The target was an isocitrate lyase/phosphoenolpyruvate mutase family protein from the Terrabacteria group. Its site combined an exposed strand with neighbouring helices and loops.

Target sequence: MSSTLQRDRAAYFRELHHAGPVLVLPNVWDAAGARICAQAGFRAIATTSSGVSATLGYGDGEQITRDMLIEAVERITRVVDCPVTADIEAGFGDSIEDVLQTVQAVIATGAVGINIEDSKREKGAGRHLASGRADQKAARAGDFA

Starting minibinder, 63 residues: MKNLVGVLAEFEDDELTVILVPKGKIKRITEKDKSKKPKDGRQVEVDGILFVFKGRTVQIVFN

Computed backbone of the complex, before any changes:
């Protein structure tokens, strides 16, 4: 996907949050679901991490690899013309550099947004990451303007 | 490349801190989450990047 086309889709996706009918954002996990939602007239779609993981035979909580997630997102962006936002869970890594790599890979798929959650979240049913996962994810880069 | 190079989210003491890494510059946006109730989807726009806060999750729309 060209960077100009992707920027136009990002601008359209931002507009959908501000104007017109209430934005409804269906969740998909594969190309078939994406095509069905686009055909049904949804103006944007989201990927679901639990759906992608389950289709690949894995549970929630970053049990699939980053590459497996990115591959699933790319298959979705390839088959629709509408904006796509990708659920990247807690960023698929423990360092700022790891999370940056994940976001850059999402941008490369043609997606125009992400959903990201706190690294303190525990695996599965939404328990807090009071365990050692918080030490391995999401570190401060520093202050900025 | 896009204006946003990377994002980091950290949730501590009912505050969600989002660190943005646009081209050579780091930006921090903090949103306080006071409950587990569904959020109203508060929106903030910084440098053409849209943030939609949904409890312990943030949706980010690229520039």
């Amino acid at each position: 996907m060209s960077s100009t086309l992707q920027r136009d889709r990002a601008a359209y996706f931002r507009e959908l949050h501000h104007a017109g009918p209430v934005l409804v954002l269906p969740n998909v996990w594969d190309a078939a679901g994406a095509r069905i939602c686009a055909q049904a007239g949804f103006r944007a779609i989201a990927t679901t991490s639990s759906g992608v993981s389950a289709t690949l035979g894995y549970g929630d909580g970053e049990q699939i690899t980053r590459d497996m997630l990115i591959e699933a997102v790319e298959r979705i962006t390839r088959v629709v013309d509408c904006p796509v936002t990708a659920d990247i869970e807690a960023g698929f890594g423990d360092s700022i550099e790891d999370v940056l790599q994940t976001v850059q890979a999402v941008i490369a798929t043609g997606a125009v947004g992400i959903n990201i959650e706190d690294s303190k979240r525990e695996k599965g049913a939404g328990r807090h990451l009071a365990s050692g996962r918080a030490d391995q994810k999401a570190a401060r880069a520093g202050d900025f303007a | 490349m896009k204006n946003l190079v990377g994002v980091l989210a950290e949730f501590e003491d009912d505050e969600l801190t989002v660190i943005l890494v646009p081209k050579g510059k780091i930006k921090r946006i903090t949103e306080k989450d006071k409950s587990k109730k569904p959020k109203d989807g508060r929106q903030v726009e910084v440098d053409g990047i849209l943030f939609v806060f949904k409890g312990r999750t943030v949706q980010i729309v690229f520039n």

At the start, the binder's sixth strand paired with the target's backbone at Val112, Ile114 and Ile116. All structures and binding effects described here were computed, not measured. Every mutation was made in the binder, on the best design so far, and judged against that design.

## Variant 1: F62M

Binder Phe62, just past the sixth strand, sat in a pocket formed by target Val103, Val106, Ile107 and Ala111 through Ile114. Should F62M be adopted, the prediction ran, the target would be held more weakly. No reliable pose emerged, suggesting that flexible methionine could not replace the flat ring. Phe62 stayed.

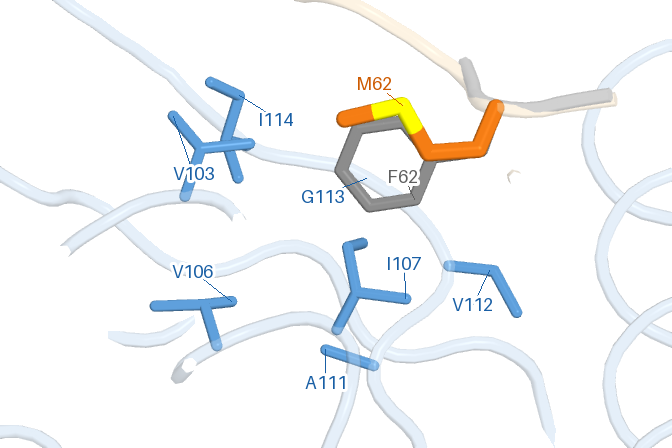
F62M among target Val103, Val106, Ile107 and Ile114, with the old side chain gray, the new one orange and target residues blue. Throughout, dashed lines are the polar contacts of just the one model drawn; a bond that most other predictions lack is treated as absent in the text.

## Variant 2: F62Y

F62Y added a hydroxyl to the ring in that same pocket. With it, the modelled binder held the target less firmly. Its placement became uncertain, perhaps because burying a hydroxyl among nonpolar side chains is costly. The starting design was retained.

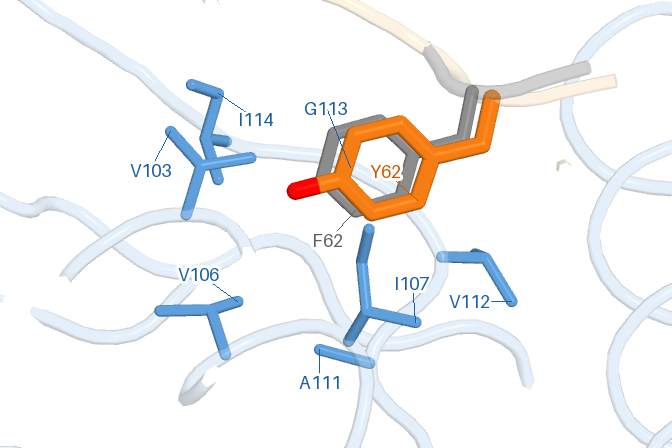
F62Y among target Val103, Val106, Ile107 and Ile114.

## Variant 3: G6P+L8G+E10Y

On the binder's first strand, Gly6 grazed target Leu100 and Val103, Leu8 lay against target Ile96 and Arg140, and Glu10 brushed target Asp118 and Ala138. With G6P+L8G+E10Y, the binder was predicted to grip better, and this became the best design so far.

In a shifted pose, Tyr10 rested on target Ser119 and Lys120, Pro6 skimmed target Val103 and Ile114, and Gly8 had no lasting contact. Binder Val5 gained target Leu100 and Val103, binder Val7 gained target Val99, and binder Phe11 left Asp118. Removing an acid near Asp118 and reseating the strand on the helix may both have helped, but no mutation was tested alone.

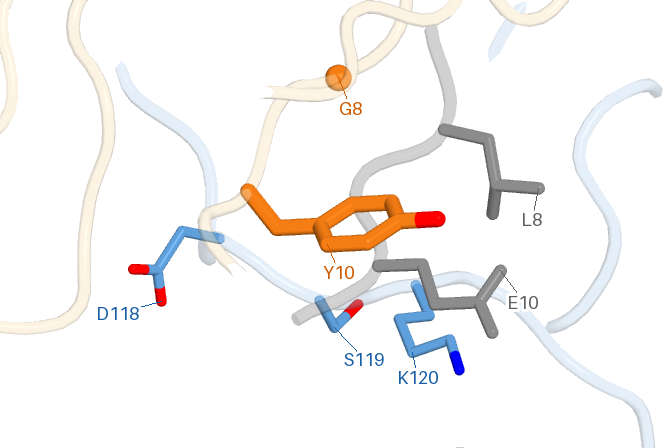
E10Y and L8G with target Asp118, Ser119 and Lys120, the old binder overlaid on the new pose.

## Variant 4: E12K+V58I

Binder Glu12, on the first strand, formed a salt bridge with target Lys120. Binder Val58, on the sixth, paired with target Ile116 and packed against it and Asp118. Were E12K+V58I adopted, the target was expected to be held about as tightly. Lys12 made no persistent contact, while Ile58 kept the backbone bond and the Asp118 packing. The bridge seemed dispensable, unless Ile58 compensated. Neither mutation was kept.

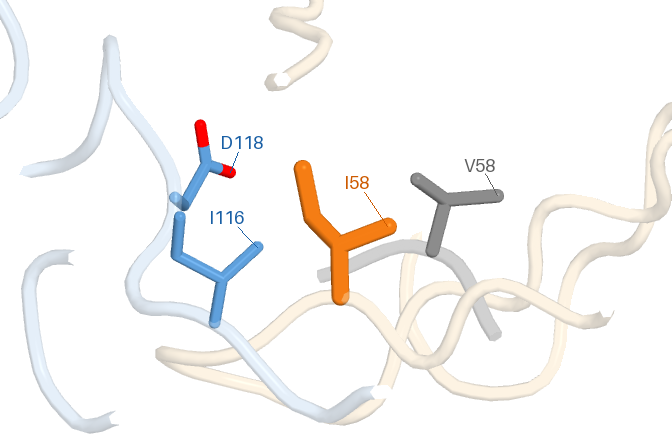
V58I beside target Ile116 and Asp118.

## Variant 5: T57N

Binder Thr57, on the sixth strand, leaned on target Ile116. With T57N, the binder held the target about as firmly in the computation. Asn57 kept that contact and hydrogen-bonded to the backbone of target Glu117, while binder Ile19 moved from target Ile96 to Arg121. The new bond may only have repaid the cost of shedding water. Thr57 stayed.

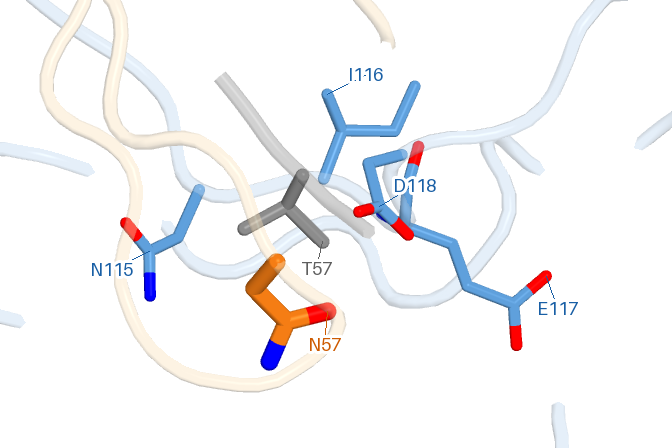
T57N beside target Asn115 through Asp118.

## Variant 6: I19L+F53Y+V58L

These mutations spanned the binder's sheet, where Ile19 touched target Ile96, Phe53 grazed target Asp118, and Val58 paired with target Ile116. With them, the predicted grip was far worse. No dependable pose remained to explain why, though losing β-branched residues, which favor strands, may have contributed. The set was dropped.

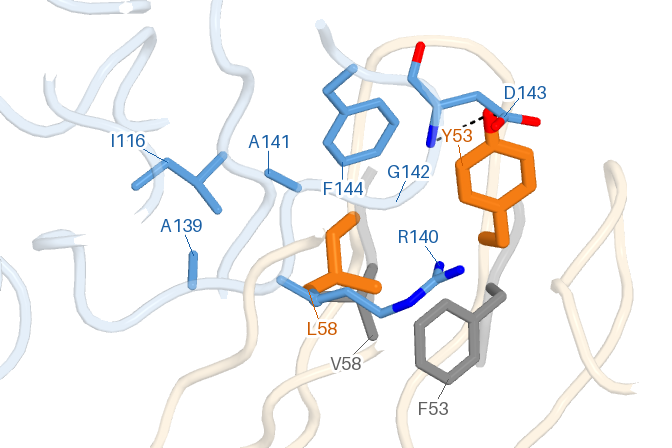
V58L and F53Y with target Ile116 and Ala139 through Phe144.

## Variant 7: F11V+I26R

Binder Phe11 no longer had a steady partner, and binder Ile26, in a loop, rested on target Ile96. Should F11V+I26R be adopted, the model indicated, the target would be held more tightly. Both were carried forward.

Val11 also lacked a partner, Arg26 lightly touched target Glu97, and binder Gly48 regained a backbone hydrogen bond to target Arg14 seen at the start. A positive charge near Glu97 plausibly helped, although Val11 could have acted indirectly.

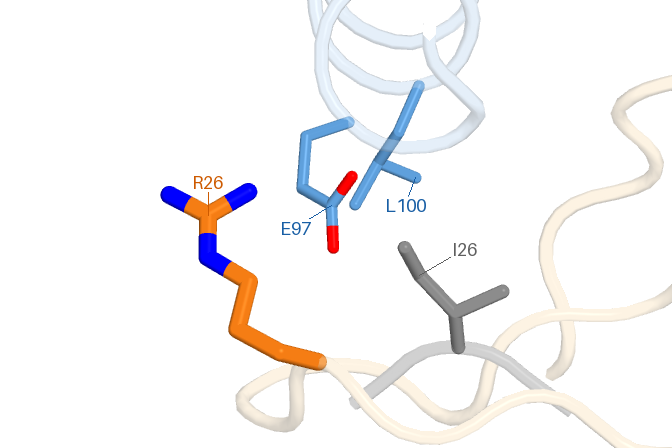
I26R near target Glu97 and Leu100, the old binder overlaid on the new pose.

## Variant 8: R26L

R26L removed the binder's charge beside target Glu97. With it, the binder was predicted to hold the target less firmly. Leu26 settled on target Ile96, as isoleucine had. This single change supported the idea that charge served better here than hydrophobic packing, and Arg26 stayed.

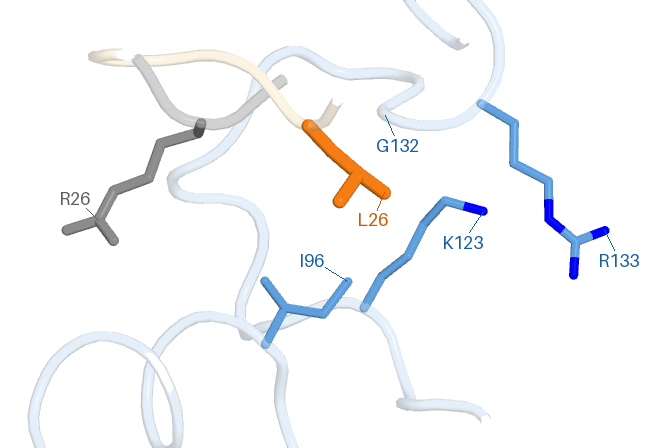
R26L with target Ile96, Lys123 and Arg133, the old binder overlaid on the new pose.

## Variant 9: Y10I+G48E+V52L

Binder Tyr10 lay on target Ser119 and Lys120, the binder's Gly48 loop bonded to target Arg14, and its fifth-strand Val52 brushed target His17. With these mutations, the modelled binder gripped far worse. It could not be placed reliably. Losing either the ring or glycine's backbone freedom might have been responsible, and all three were discarded.

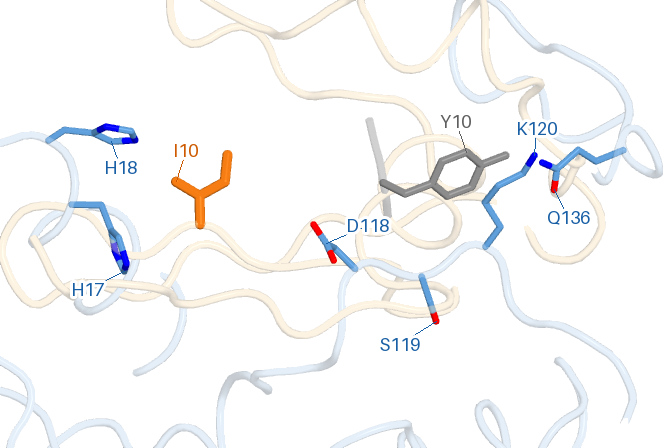
Y10I with target Asp118, Ser119 and Lys120, the variant overlaid on the earlier pose.

## Variant 10: I19F

Binder Ile19, on the second strand, contacted target Ile96. Were I19F adopted, the target was predicted to be held more weakly. Phe19 still reached Ile96, but the pose moved. Binder Gln43 gained hydrogen bonds to target His17 and His18, while binder Lys39 and Phe53 lost target Asp118, and binder Gly48 lost target Arg14. The larger ring probably displaced the binder, and Ile19 stayed.

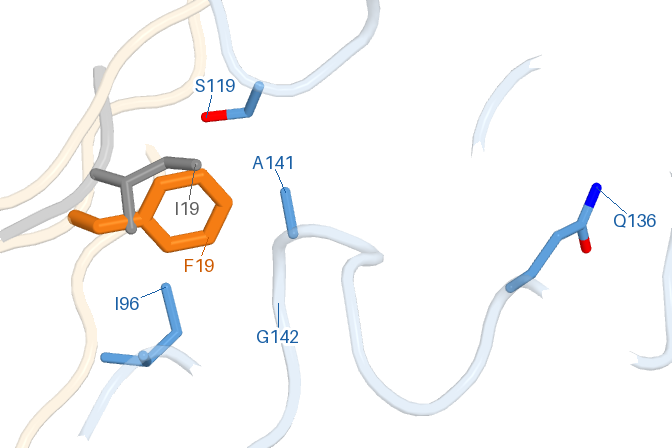
I19F with target Ile96, Ser119 and Ala141.

## Variant 11: L4E+A9E+R56E

On the binder, Leu4 had no stable contact, Ala9 skimmed target Asp118 and Ser119, and loop residue Arg56 shared a backbone hydrogen bond with Asp118. With glutamate at all three positions, the binder held the target far less firmly in the prediction. No trustworthy pose formed. Repulsion from Asp118 was one possible cause, and the set was rejected.

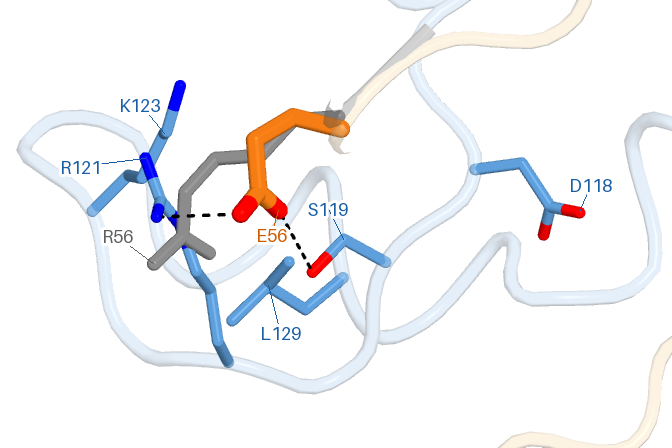
R56E with target Asp118, Ser119 and Arg121.

## Variant 12: E12R+R28K

Binder Glu12 bridged to target Lys120, and binder Arg28, in a loop, lay against target Ile96. With E12R+R28K, the computed grip was far worse. The pose shifted, Arg12 found no steady partner, Lys28 moved to target Gly142, and binder Tyr10 lost Lys120. Since variant 4 had tolerated a positive residue at position 12, the broken bridge alone seemed an insufficient explanation. Neither mutation was kept.

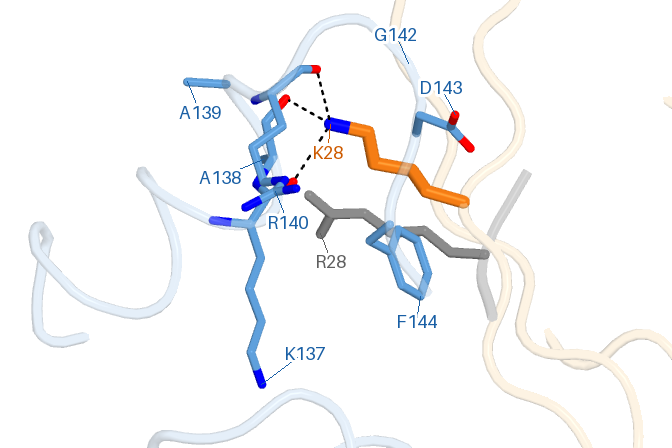
R28K with target Arg140, Gly142 and Asp143, the old binder overlaid on the new pose.

## Variant 13: A9Y+K39Q+R56W

These binder positions surrounded target Asp118: Ala9 grazed it, Lys39 formed a salt bridge with it, and Arg56 bonded to its backbone. Should the set be adopted, the computation said, the target would be held far more weakly.

In an altered pose, Tyr9 packed against Asp118 and Trp56 kept the backbone bond, but Gln39 disengaged, and binder Tyr10 and Glu12 lost target Lys120. Trading positive charge for bulk beside an acid was a likely cause. The set was dropped.

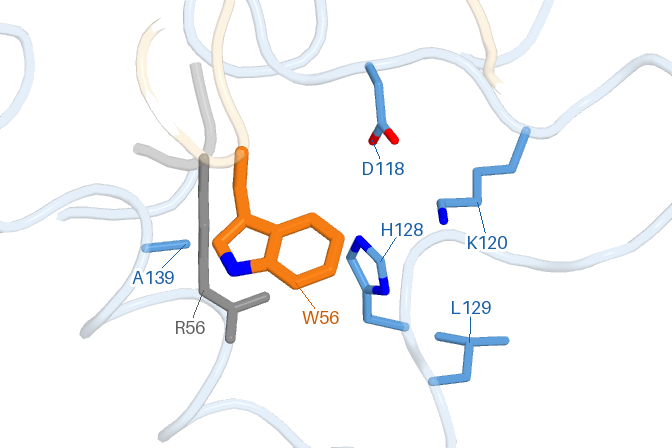
R56W with target Asp118, Lys120 and His128.

## Variant 14: V5I

Binder Val5, on the first strand, sat against Leu100 and Val103 of the target's helix. With V5I, the binder was predicted to hold the target more firmly, making this the best design so far. The pose adjusted, and Ile5 kept those contacts while also reaching target Gln104. The extra carbon probably filled space along the helix while preserving β-branching.

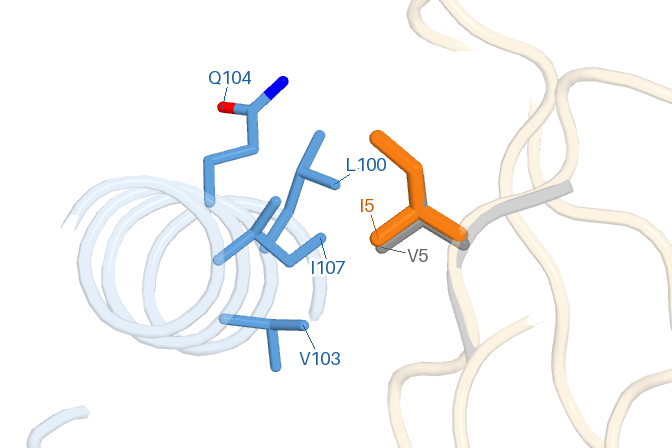
V5I against target Leu100, Val103, Gln104 and Ile107.

## Variant 15: V7Y+V58S+F62I

Binder Val7 touched target Ile96, Val99 and Leu100, binder Val58 lay on target Ile116, and binder Phe62 filled its pocket. With these mutations, the binder was expected to grip far worse. No credible pose was found, perhaps because several nonpolar contacts were disturbed together. None of the mutations was retained.

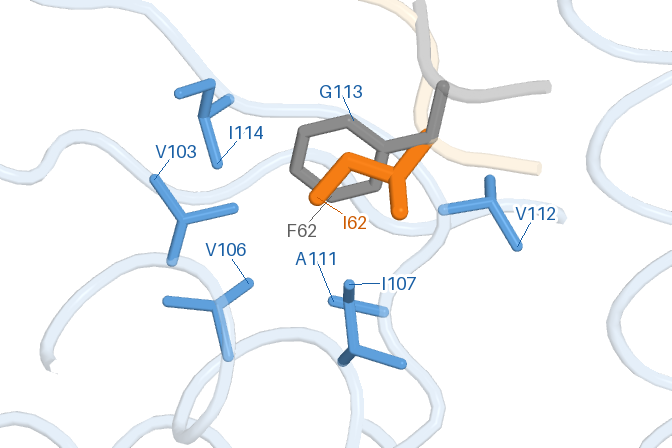
F62I among target Val103, Val106, Ile107 and Ile114.

## Variant 16: T57N

T57N was repeated on the updated binder, where Thr57 still touched target Ile116. Were it adopted now, the target was predicted to be held more weakly. Asn57 kept Ile116 but lacked the earlier bond to target Glu117, and binder Arg28 lost target Ile96. Without that bond, perhaps nothing offset asparagine's poorer fit to a strand. Thr57 stayed.

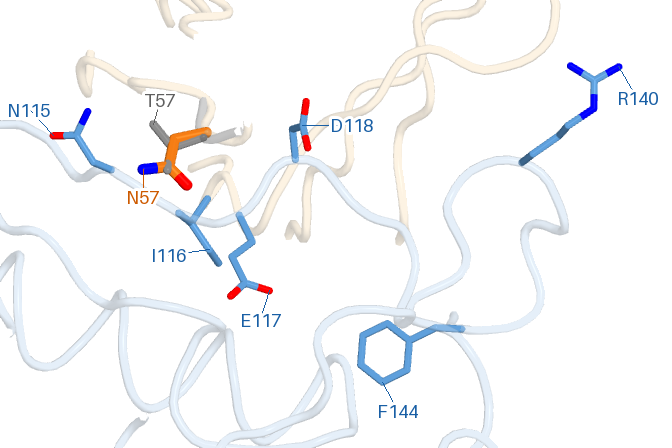
T57N with target Ile116, Glu117, Arg140 and Phe144.

## Variant 17: Y10F+E45Q+F62W

Binder Tyr10 rested on target Ser119 and Lys120, binder Glu45 brushed target Arg14 and His18, and binder Phe62 occupied the pocket. With these mutations, the modelled binder held the target far less firmly.

Trp62 kept the pocket contacts and added hydrogen bonds to the backbone of target Ala111 and Val112. However, Phe10 moved to target Leu129, Gln45 grazed only His18, and binder Arg28, Lys39 and Gly48 lost their partners. Those losses may have outweighed the added bonds, though no single mutation could be blamed. The set was discarded.

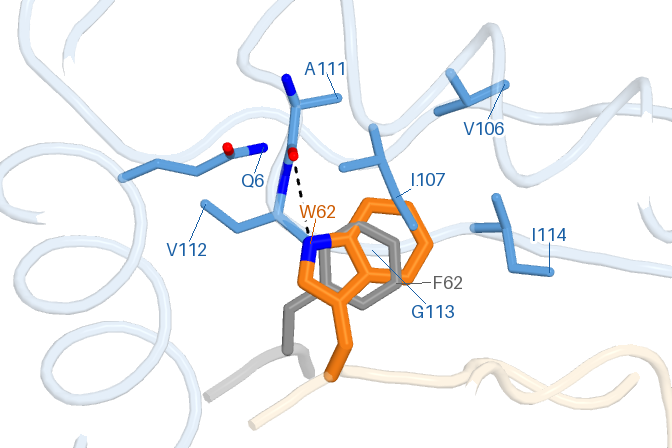
F62W with target Val106, Ile107, Ala111 and Val112.

## The resulting design

The best design overall came from variant 14 and carried V5I+G6P+L8G+E10Y+F11V+I26R. It was predicted to bind far better than the start, with a confidently modelled interface.

Final sequence: MKNLIPVGAYVEDDELTVILVPKGKRKRITEKDKSKKPKDGRQVEVDGILFVFKGRTVQIVFN

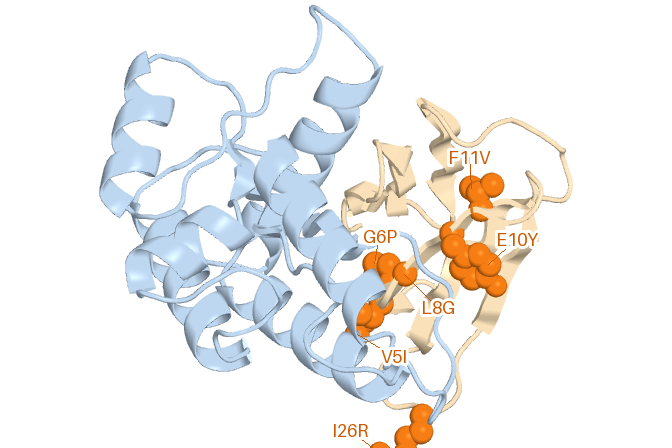
The final complex, with the target pale blue, the binder pale orange and side chains that differ from the start as orange spheres.

The predictions favored a binder whose residues 56 to 62 paired with the target's backbone from Asp118 to Val112, with β-branched Thr57, Val58 and Ile60 leading to phenylalanine in the nonpolar pocket. Against the target's helix from Ile96 to Gln104, they favored branched aliphatic side chains at binder positions 5, 7 and 19. Binder Tyr10 covered target Ser119 and Lys120, while binder Gly48, Leu50, Gln59 and Val61 met the helix bearing target Arg14 and His17.

Positive charges suited the rim, where binder Arg26, Lys39 and Arg56 ended in salt bridges with target Glu97, Asp118 and Asp143, respectively. The predictions disfavored methionine or tyrosine at binder position 62, phenylalanine at 19 and leucine at 26, and asparagine at 57 offered no gain. Less certainly, since those mutations came in groups, they argued against adding acids or removing positive charges around target Asp118.